Client: The target is mitochondrial elongation factor Ts from Dictyostelium discoideum: PTELVVQLRKKTQSPVQECKKALQASNNDMDGAIKWLLEKGKATAEKLKSRVSAEGIISVLVDSGSGKAVILEMNSETDFVSRGDIFRNLARDISKATLSNPISGGKLAENGILELDPTQVENIYPIKINITNEDGVAEEMTIKDSIVRIVSKLRENIVIRRASFIQPLNNNNNNSKSYISSYAHDSTSEKKDVGRLGSIVQFEYQGDCNNMNSLKEFANQLAIHIVSNSPSVVTVNDIPSSVLEECKNNNKNPESLYDDMVLYEQSYMYSPDHSVKQYLEILSEKLGIKNLSVKTFRRYAIGETAERV
The starting binder is a nanobody: QLQLVESGGGLVQAGGSMRLSCAASGTFSEYAMGWHRQAPGKQRELVARIHAGSVDYDDSVKGRFTISRDNTKNTVYLQMNSLKVEDTAVYYCAAGEYMGTNSGWEYDYWGQGTQVTVSS

Predicted starting complex, target first:
């Protein structure tokens, strides 16, 4: 019956043809039809899991009040899907939820950053979170169920590829202050929170900043610099020993790695006569603060080979 | 169930512009919408598609055609600029609830078509 189909579609956000099938299979029992649609969605998602998902977006989000940030890569099969509001809003909701409700089971790295292992999907999925439906209304469901629903509608495999969290370090030293910036490069998003490239950057300093707007402007510009210049470590001392050994085994000078890998050694995009390290020192002095430094960062790009060191 | 009616076709000189409209009989905001065309003796081909704010175009029309939708009027549009004789075809509006990979999109509902003729 048409009336029941309309009700079921409104309640489940399922396609009309699937709602018709669900009601037919359930002898027009609404609860049975809802269960049928859930199970059909799970089967569809399972069937599509093996398909290659090389397109996607990077979502970045900073919670300045709690000093937390997330960078997340979510993939689809086509860029048509990844440019759509359904896909992008799901990534935003997941990022928001992971800042509010830290997902257990990730590996804590140095400087308080948490790396989510993409193979530990159950650690992402058990938490119920608020997901914005197509009517703009929040619904409570697990991340896993939200992906299943979207896969059922879009008919593309959708995966969370990776995510990194920045959290404040244990603040036993009351002298330090922290600030976090982010950037996502996407010509179609005014919010600058989703794109094909992204970064999050955590800063540390001591003292009272005499011009927070200048600090924020610099922090935002450095997030853009990181996207553009692709560093992998903050300082020379952070270069992994395995990389140094490979360089030595190939009879190459380790300093040949600096411009490519080391943030502090790169020419600063917004003041090219200075390295990033030199500019941090200049800015510290101008702002009346001490030891302005980058504590940690992460950079994601769609389609890159991620090297985790 | 969903009925689609195209309008706005007709005769136009090469280099000209034309706007096609496709009115839907009911709420279509959750449907993927597409414009297809069929030239004489040729198979029907996808020209443009739109879903959830994402648009995609066939290479032959990219930069000249623009698809858009107005969900309050339940209408999808195809703005065609810099028209060529090769654009001559019957243009069909289509709607589907499934979004597949490139070649696999399934359209459940089709309009009757509107003729576009581009003269030299």
């Amino acid at each position: 019956p048409t009336e029941l189909v309309v009700q079921l579609r409104k309640k489940t956000q399922s396609p009309v043809q699937e709602c018709k099938k669900a009601l037919q299979a359930s002898n027009n029992d609404m609860d049975g039809a809802i269960k049928w649609l859930l199970e059909k969605g799970k089967a569809t998602a399972e069937k599509l899991k093996s398909r290659v998902s090389a397109e996607g977006i990077i979502s970045v989000l900073v919670d300045s009040g709690s000093g937390k940030a997330v960078i997340l890569e979510m993939n689809s099969e086509t860029d048509f899907v990844s440019r759509g509001d359904i896909f992008r809003n799901l990534a935003r909701d997941i990022s928001k939820a992971t800042l509010s409700n830290p997902i257990s089971g990730g590996k804590l790295a140095e400087n308080g950053i948490l790396e989510l292992d993409p193979t530990q999907v159950e650690n992402i999925y058990p938490i119920k979170i608020n997901i914005t439906n197509e009517d703009g209304v929040a619904e409570e469901m697990t991340i896993k169920d939200s992906i299943v629903r979207i896969v059922s509608k879009l008919r593309e495999n959708i995966v969370i590829r990776r995510a990194s969290f920045i959290q404040p370090l244990n603040n036993n030293n009351n002298n330090s202050k922290s600030y976090i910036s982010s950037y996502a490069h996407d010509s179609t998003s005014e919010k600058k929170d989703v794109g094909r490239l992204g970064s999050i950057v955590q800063f540390e300093y001591q003292g009272d900043c005499n011009n927070m707007n200048s600090l924020k402007e610099f922090a935002n510009q450095l997030a853009i610099h990181i996207v553009s210049n692709s560093p992998s470590v903050v300082t020379v001392n952070d270069i992994p020993s395995s990389v140094l050994e490979e360089c030595k085994n190939n009879n190459k000078n380790p300093e040949s790695l600096y411009d490519d890998m080391v943030l502090y050694e790169q020419s600063y995009m917004y003041s090219p006569d200075h390295s990033v390290k030199q500019y941090l020192e200049i800015l510290s002095e101008k702002l009346g603060i001490k030891n302005l430094s980058v504590k940690t960062f992460r950079r994601y790009a769609i389609g890159e080979t991620a090297e985790r060191v | 169930q969903l009925q689609l009616v195209e309008s706005g076709g007709g005769l136009v000189q090469a280099g000209g512009s034309m706007r096609l409209s496709c009115a839907a009989s009911g709420t279509f905001s959750e449907y993927a919408m597409g414009w297809h065309r069929q030239a004489p003796g040729k198979q029907r081909e996808l020209v443009a598609r739109i879903h959830a704010g994402s648009v995609d175009y066939d290479d032959s029309v990219k930069g000249r055609f623009t698809i858009s939708r107005d969900n309050t009027k339940n209408t999808v549009y195809l703005q065609m600029n810099s028209l060529k004789v090769e654009d001559t075809a019957v243009y069909y509006c289509a709607a589907g609830e499934y979004m597949g990979t490139n070649s696999g999109w399934e359209y459940d509902y089709w309009g009757q078509g509107t003729q576009v003729t581009v003269s030299s």
Where do they meet?

Consultant: Numbering each chain sequentially, the binder's CDR2 loop lies against target Phe80, Arg83, Asp85 and Ile86. CDR3 reaches target Pro15, Val16, Phe80 and Leu154, and CDR1 meets target Arg9. All structures and outcomes here are computed, not measured.

Client: The first round changes binder tyrosine 98 to histidine. What happens?

Consultant: Tyr98, in CDR3, rests against target Pro15, Glu18 and Arg155, hydrogen bonding to Glu18. Histidine is far inferior to the start by the score. No reliable pose emerges; perhaps the smaller, more polar ring covers this surface poorly.

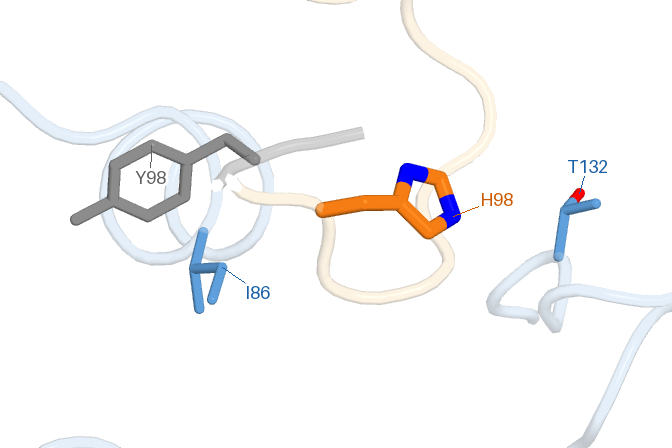
Tyrosine 98 to histidine, with the old binder overlaid on the new pose, shows the old side chain gray, the new orange, and target Ile86 and Thr132 blue. These views use one predicted model apiece and draw its polar contacts as dashes; the description keeps to bonds found in a majority of the models.

Client: And binder glutamate 30 to proline?

Consultant: Glu30, in CDR1, forms a salt bridge with target Arg9 and touches the like-charged Glu134. By the score, proline is far inferior, so the start remains the working design. The binder's placement is uncertain, and losing the charge pair may be why.

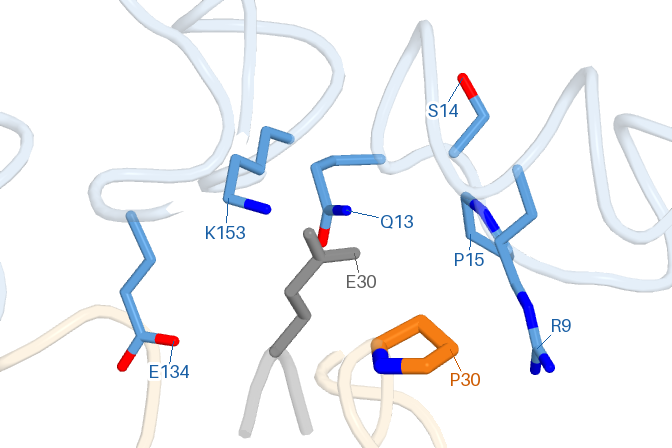
Glutamate 30 to proline is shown with target Arg9, Glu134 and Lys153.

Client: What about binder histidine 51 to phenylalanine with alanine 52 to tyrosine?

Consultant: Both sit in CDR2. His51 touches target Phe80, while Ala52 touches target Ile86 and shares a backbone hydrogen bond with Asp85. The pair is about level by the score and is not kept. In a shifted pose, both new rings reach target Leu154, but binder Glu97 loses its salt bridge to target Arg9. Gains and losses may cancel.

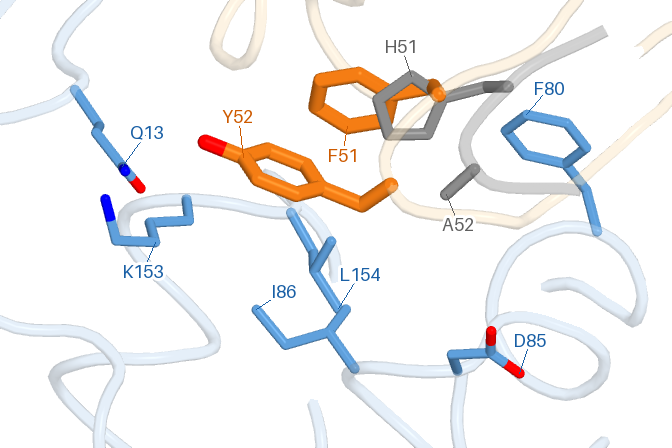
Histidine 51 to phenylalanine and alanine 52 to tyrosine appear with target Phe80, Ile86 and Leu154.

Client: And binder histidine 51 to tyrosine with threonine 101 to tyrosine?

Consultant: His51 leans on target Phe80, and Thr101, in CDR3, only grazes target Thr78 and Glu156. This pair is superior by the score and becomes the working design. The pose shifts: Tyr101 lies against target Thr78 and Phe80, binder Tyr98 gains target Phe80 and Leu154, and Tyr51 makes only light contact. The binder's Glu30 salt bridge and Tyr98 hydrogen bond are lost. Aromatic packing around Phe80 plausibly outweighs that, though neither change can be credited alone.

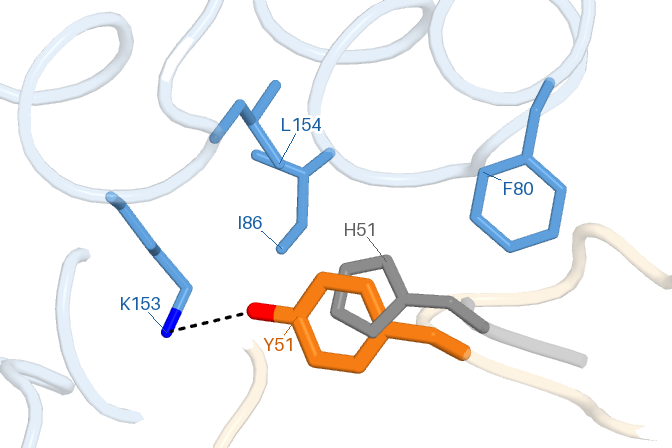
Histidine 51 to tyrosine is shown with target Phe80, Ile86, Lys153 and Leu154.

Client: How does binder alanine 52 to lysine fare?

Consultant: Ala52 still meets target Ile86 and the Asp85 backbone. Lysine is far inferior to the working design by the score. There is no dependable pose, but a long, charged chain may be hard to accommodate there.

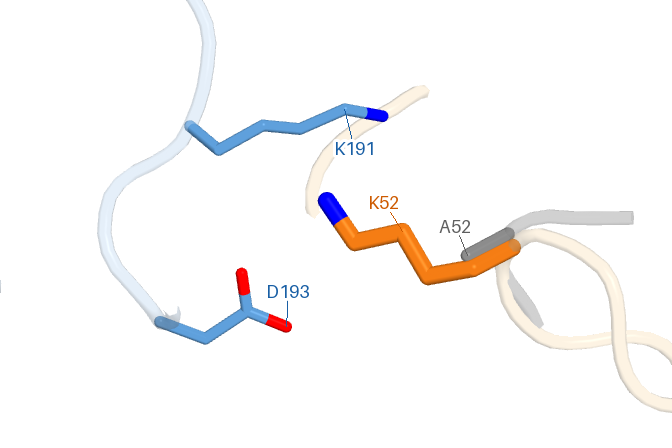
Alanine 52 to lysine appears with target Lys191 and Asp193, the old binder overlaid on the new pose.

Client: What of binder glycine 100 to valine with tyrosine 101 to threonine?

Consultant: Gly100, in CDR3, brushes target Leu154 and Arg155, while Tyr101 covers target Thr78 and Phe80. The result is far inferior by the score, with its geometry unresolved. Removing the ring could cost packing, or branched valine could strain the loop.

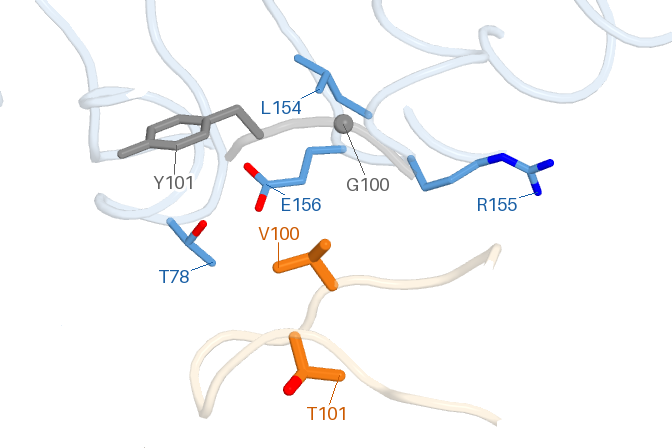
Glycine 100 to valine and tyrosine 101 to threonine appear in an overlay with target Thr78, Leu154 and Arg155.

Client: And binder alanine 52 to methionine?

Consultant: Alanine's methyl group sits against target Ile86, beside the backbone bond to Asp85. Methionine proves far inferior by the score and yields no trustworthy pose. Crowding is possible, but size alone cannot explain it, since tyrosine is tolerated here alongside binder Phe51.

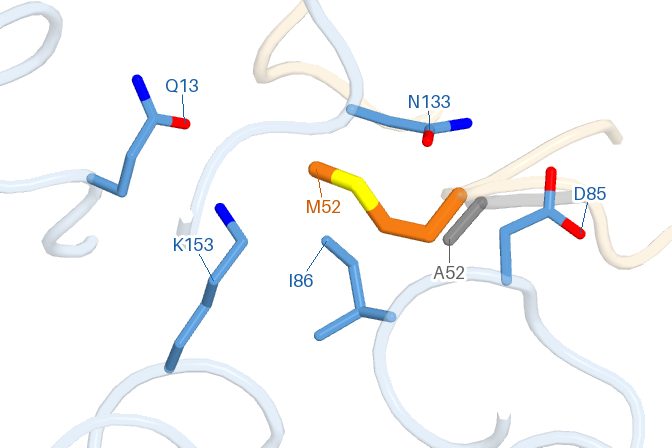
Alanine 52 to methionine is shown with target Asp85, Ile86 and Lys153.

Client: What about binder alanine 52 to serine?

Consultant: The same contacts with target Asp85 and Ile86 are at stake. Serine is superior by the score and joins the working design. It keeps both contacts and adds hydrogen bonds to the backbone of both residues. Its small hydroxyl probably satisfies those polar groups without displacing the loop.

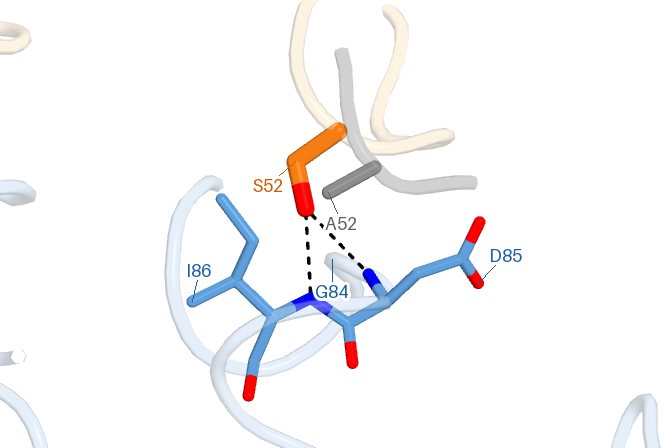
Alanine 52 to serine is shown with target Gly84, Asp85 and Ile86.

Client: And binder serine 54 to asparagine?

Consultant: Ser54, in CDR2, hydrogen bonds to the backbone of target Phe80 and nestles against Phe80 and Arg83. By the score, asparagine is far inferior. Its contacts cannot be read with confidence, but the longer amide may not fit where the short hydroxyl does.

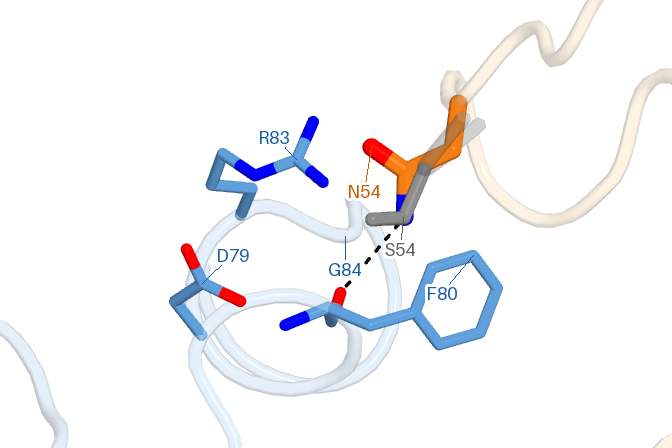
Serine 54 to asparagine appears with target Asp79, Phe80 and Arg83.

Client: How about binder threonine 27 to glutamine with glycine 100 to glutamine?

Consultant: Thr27, in CDR1, just reaches target Arg9, and Gly100 skims target Leu154 and Arg155. Together the changes are far inferior by the score, leaving no settled pose. Both rounds replacing Gly100 fare badly, suggesting the loop needs glycine's compactness or flexibility, though neither isolates it.

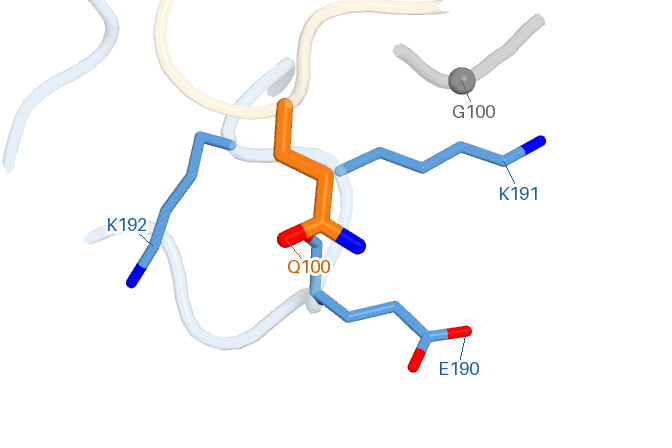
Glycine 100 to glutamine appears in an overlay with target Glu190, Lys191 and Lys192.

Client: And binder glutamate 30 to aspartate with serine 54 to aspartate?

Consultant: In the current working design, Glu30 forms salt bridges with target Arg9 and Lys153, close to Glu134. Ser54 holds the target Phe80 backbone. This variant is far inferior by the score and cannot be placed reliably. Asp54 might lose that hydrogen bond and bring negative charge near target Asp79, but this round cannot separate the changes.

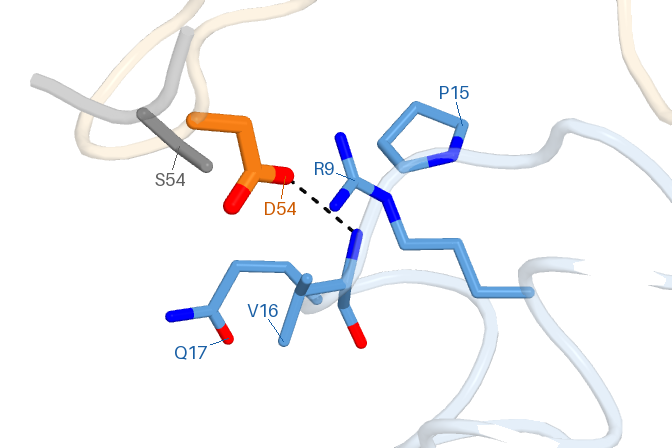
Serine 54 to aspartate appears in an overlay with target Arg9, Pro15 and Val16.

Client: What does binder glutamate 30 to tyrosine do?

Consultant: Glu30 pairs with the positive charges of target Arg9 and Lys153. Tyrosine comes out far inferior by the score. No convincing pose results; as with proline, the missing negative charge is a likely cause.

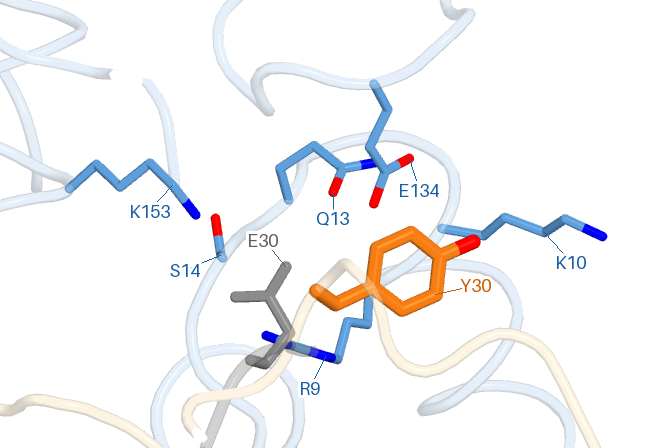
Glutamate 30 to tyrosine is shown with target Arg9, Glu134 and Lys153.

Client: And binder glutamate 30 to aspartate with valine 55 to threonine?

Consultant: Glu30 has those salt bridges and lies near target Glu134, while the backbone of Val55, in CDR2, hydrogen bonds to target Arg83. The combination is superior by the score, and both changes carry forward. Asp30 keeps both bridges without the close approach to Glu134, and Thr55 keeps the backbone bond. Binder Glu97 gains a salt bridge to target Arg9, and binder Met99 meets target Pro15. Less repulsion may help, though Thr55 could contribute too. This also points to Asp54 as the likelier problem in the earlier pairing.

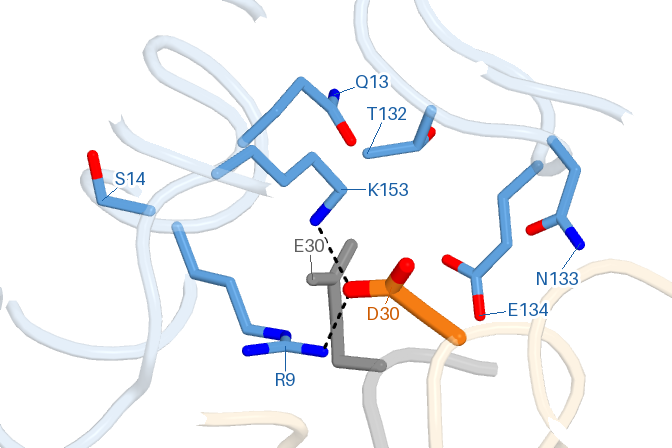
Glutamate 30 to aspartate is shown with target Arg9, Glu134 and Lys153.

Client: What about binder tyrosine 98 to leucine?

Consultant: Tyr98 now spans target Phe80 and Leu154. Leucine is far inferior by the score. It retains only Leu154, and binder Glu97 loses its hold on target Arg9 and Pro15. Taken with histidine's result, this suggests the position needs a large aromatic ring.

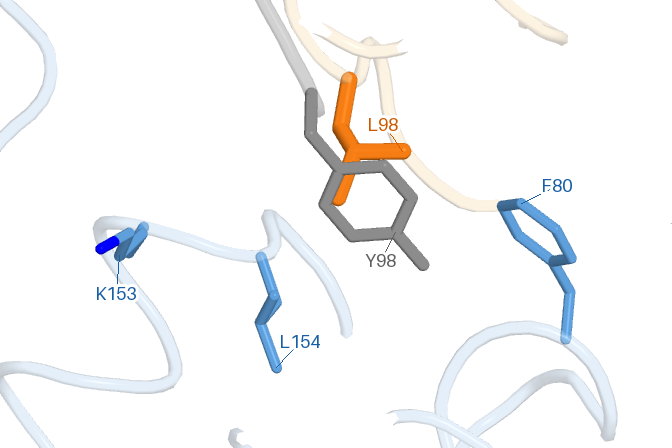
Tyrosine 98 to leucine appears in an overlay with target Phe80, Lys153 and Leu154.

Client: Which design ranks highest overall?

Consultant: The one carrying Asp30, Tyr51, Ser52, Thr55 and Tyr101, which is far superior to the start by the score and has a confidently predicted interface: QLQLVESGGGLVQAGGSMRLSCAASGTFSDYAMGWHRQAPGKQRELVARIYSGSTDYDDSVKGRFTISRDNTKNTVYLQMNSLKVEDTAVYYCAAGEYMGYNSGWEYDYWGQGTQVTVSS

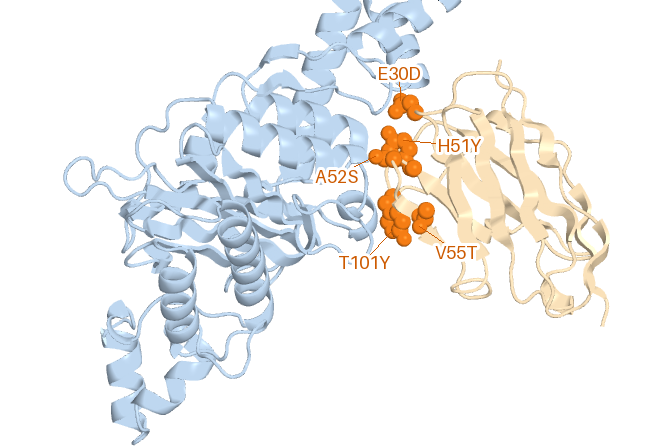
The whole complex shows the target pale blue, the binder pale orange, and side chains differing from the start as orange spheres.

Client: So what does this target want from a binder?

Consultant: The predictions favor aromatic rings around target Phe80, supplied by binder Tyr51, Tyr98, Tyr101 and Trp105. They favor serines at binder positions 52 and 54 for hydrogen bonds to the target backbone, supported by backbone bonds from positions 52 and 55. They also favor acidic side chains at binder positions 30 and 97 facing target Arg9, with the short Asp30 reaching target Lys153 as well.

On the binder, they disfavor losing the charge at 30, lysine or methionine at 52, asparagine and probably aspartate at 54, and histidine or leucine at 98. Gly100 looks worth keeping, although that rests only on paired changes.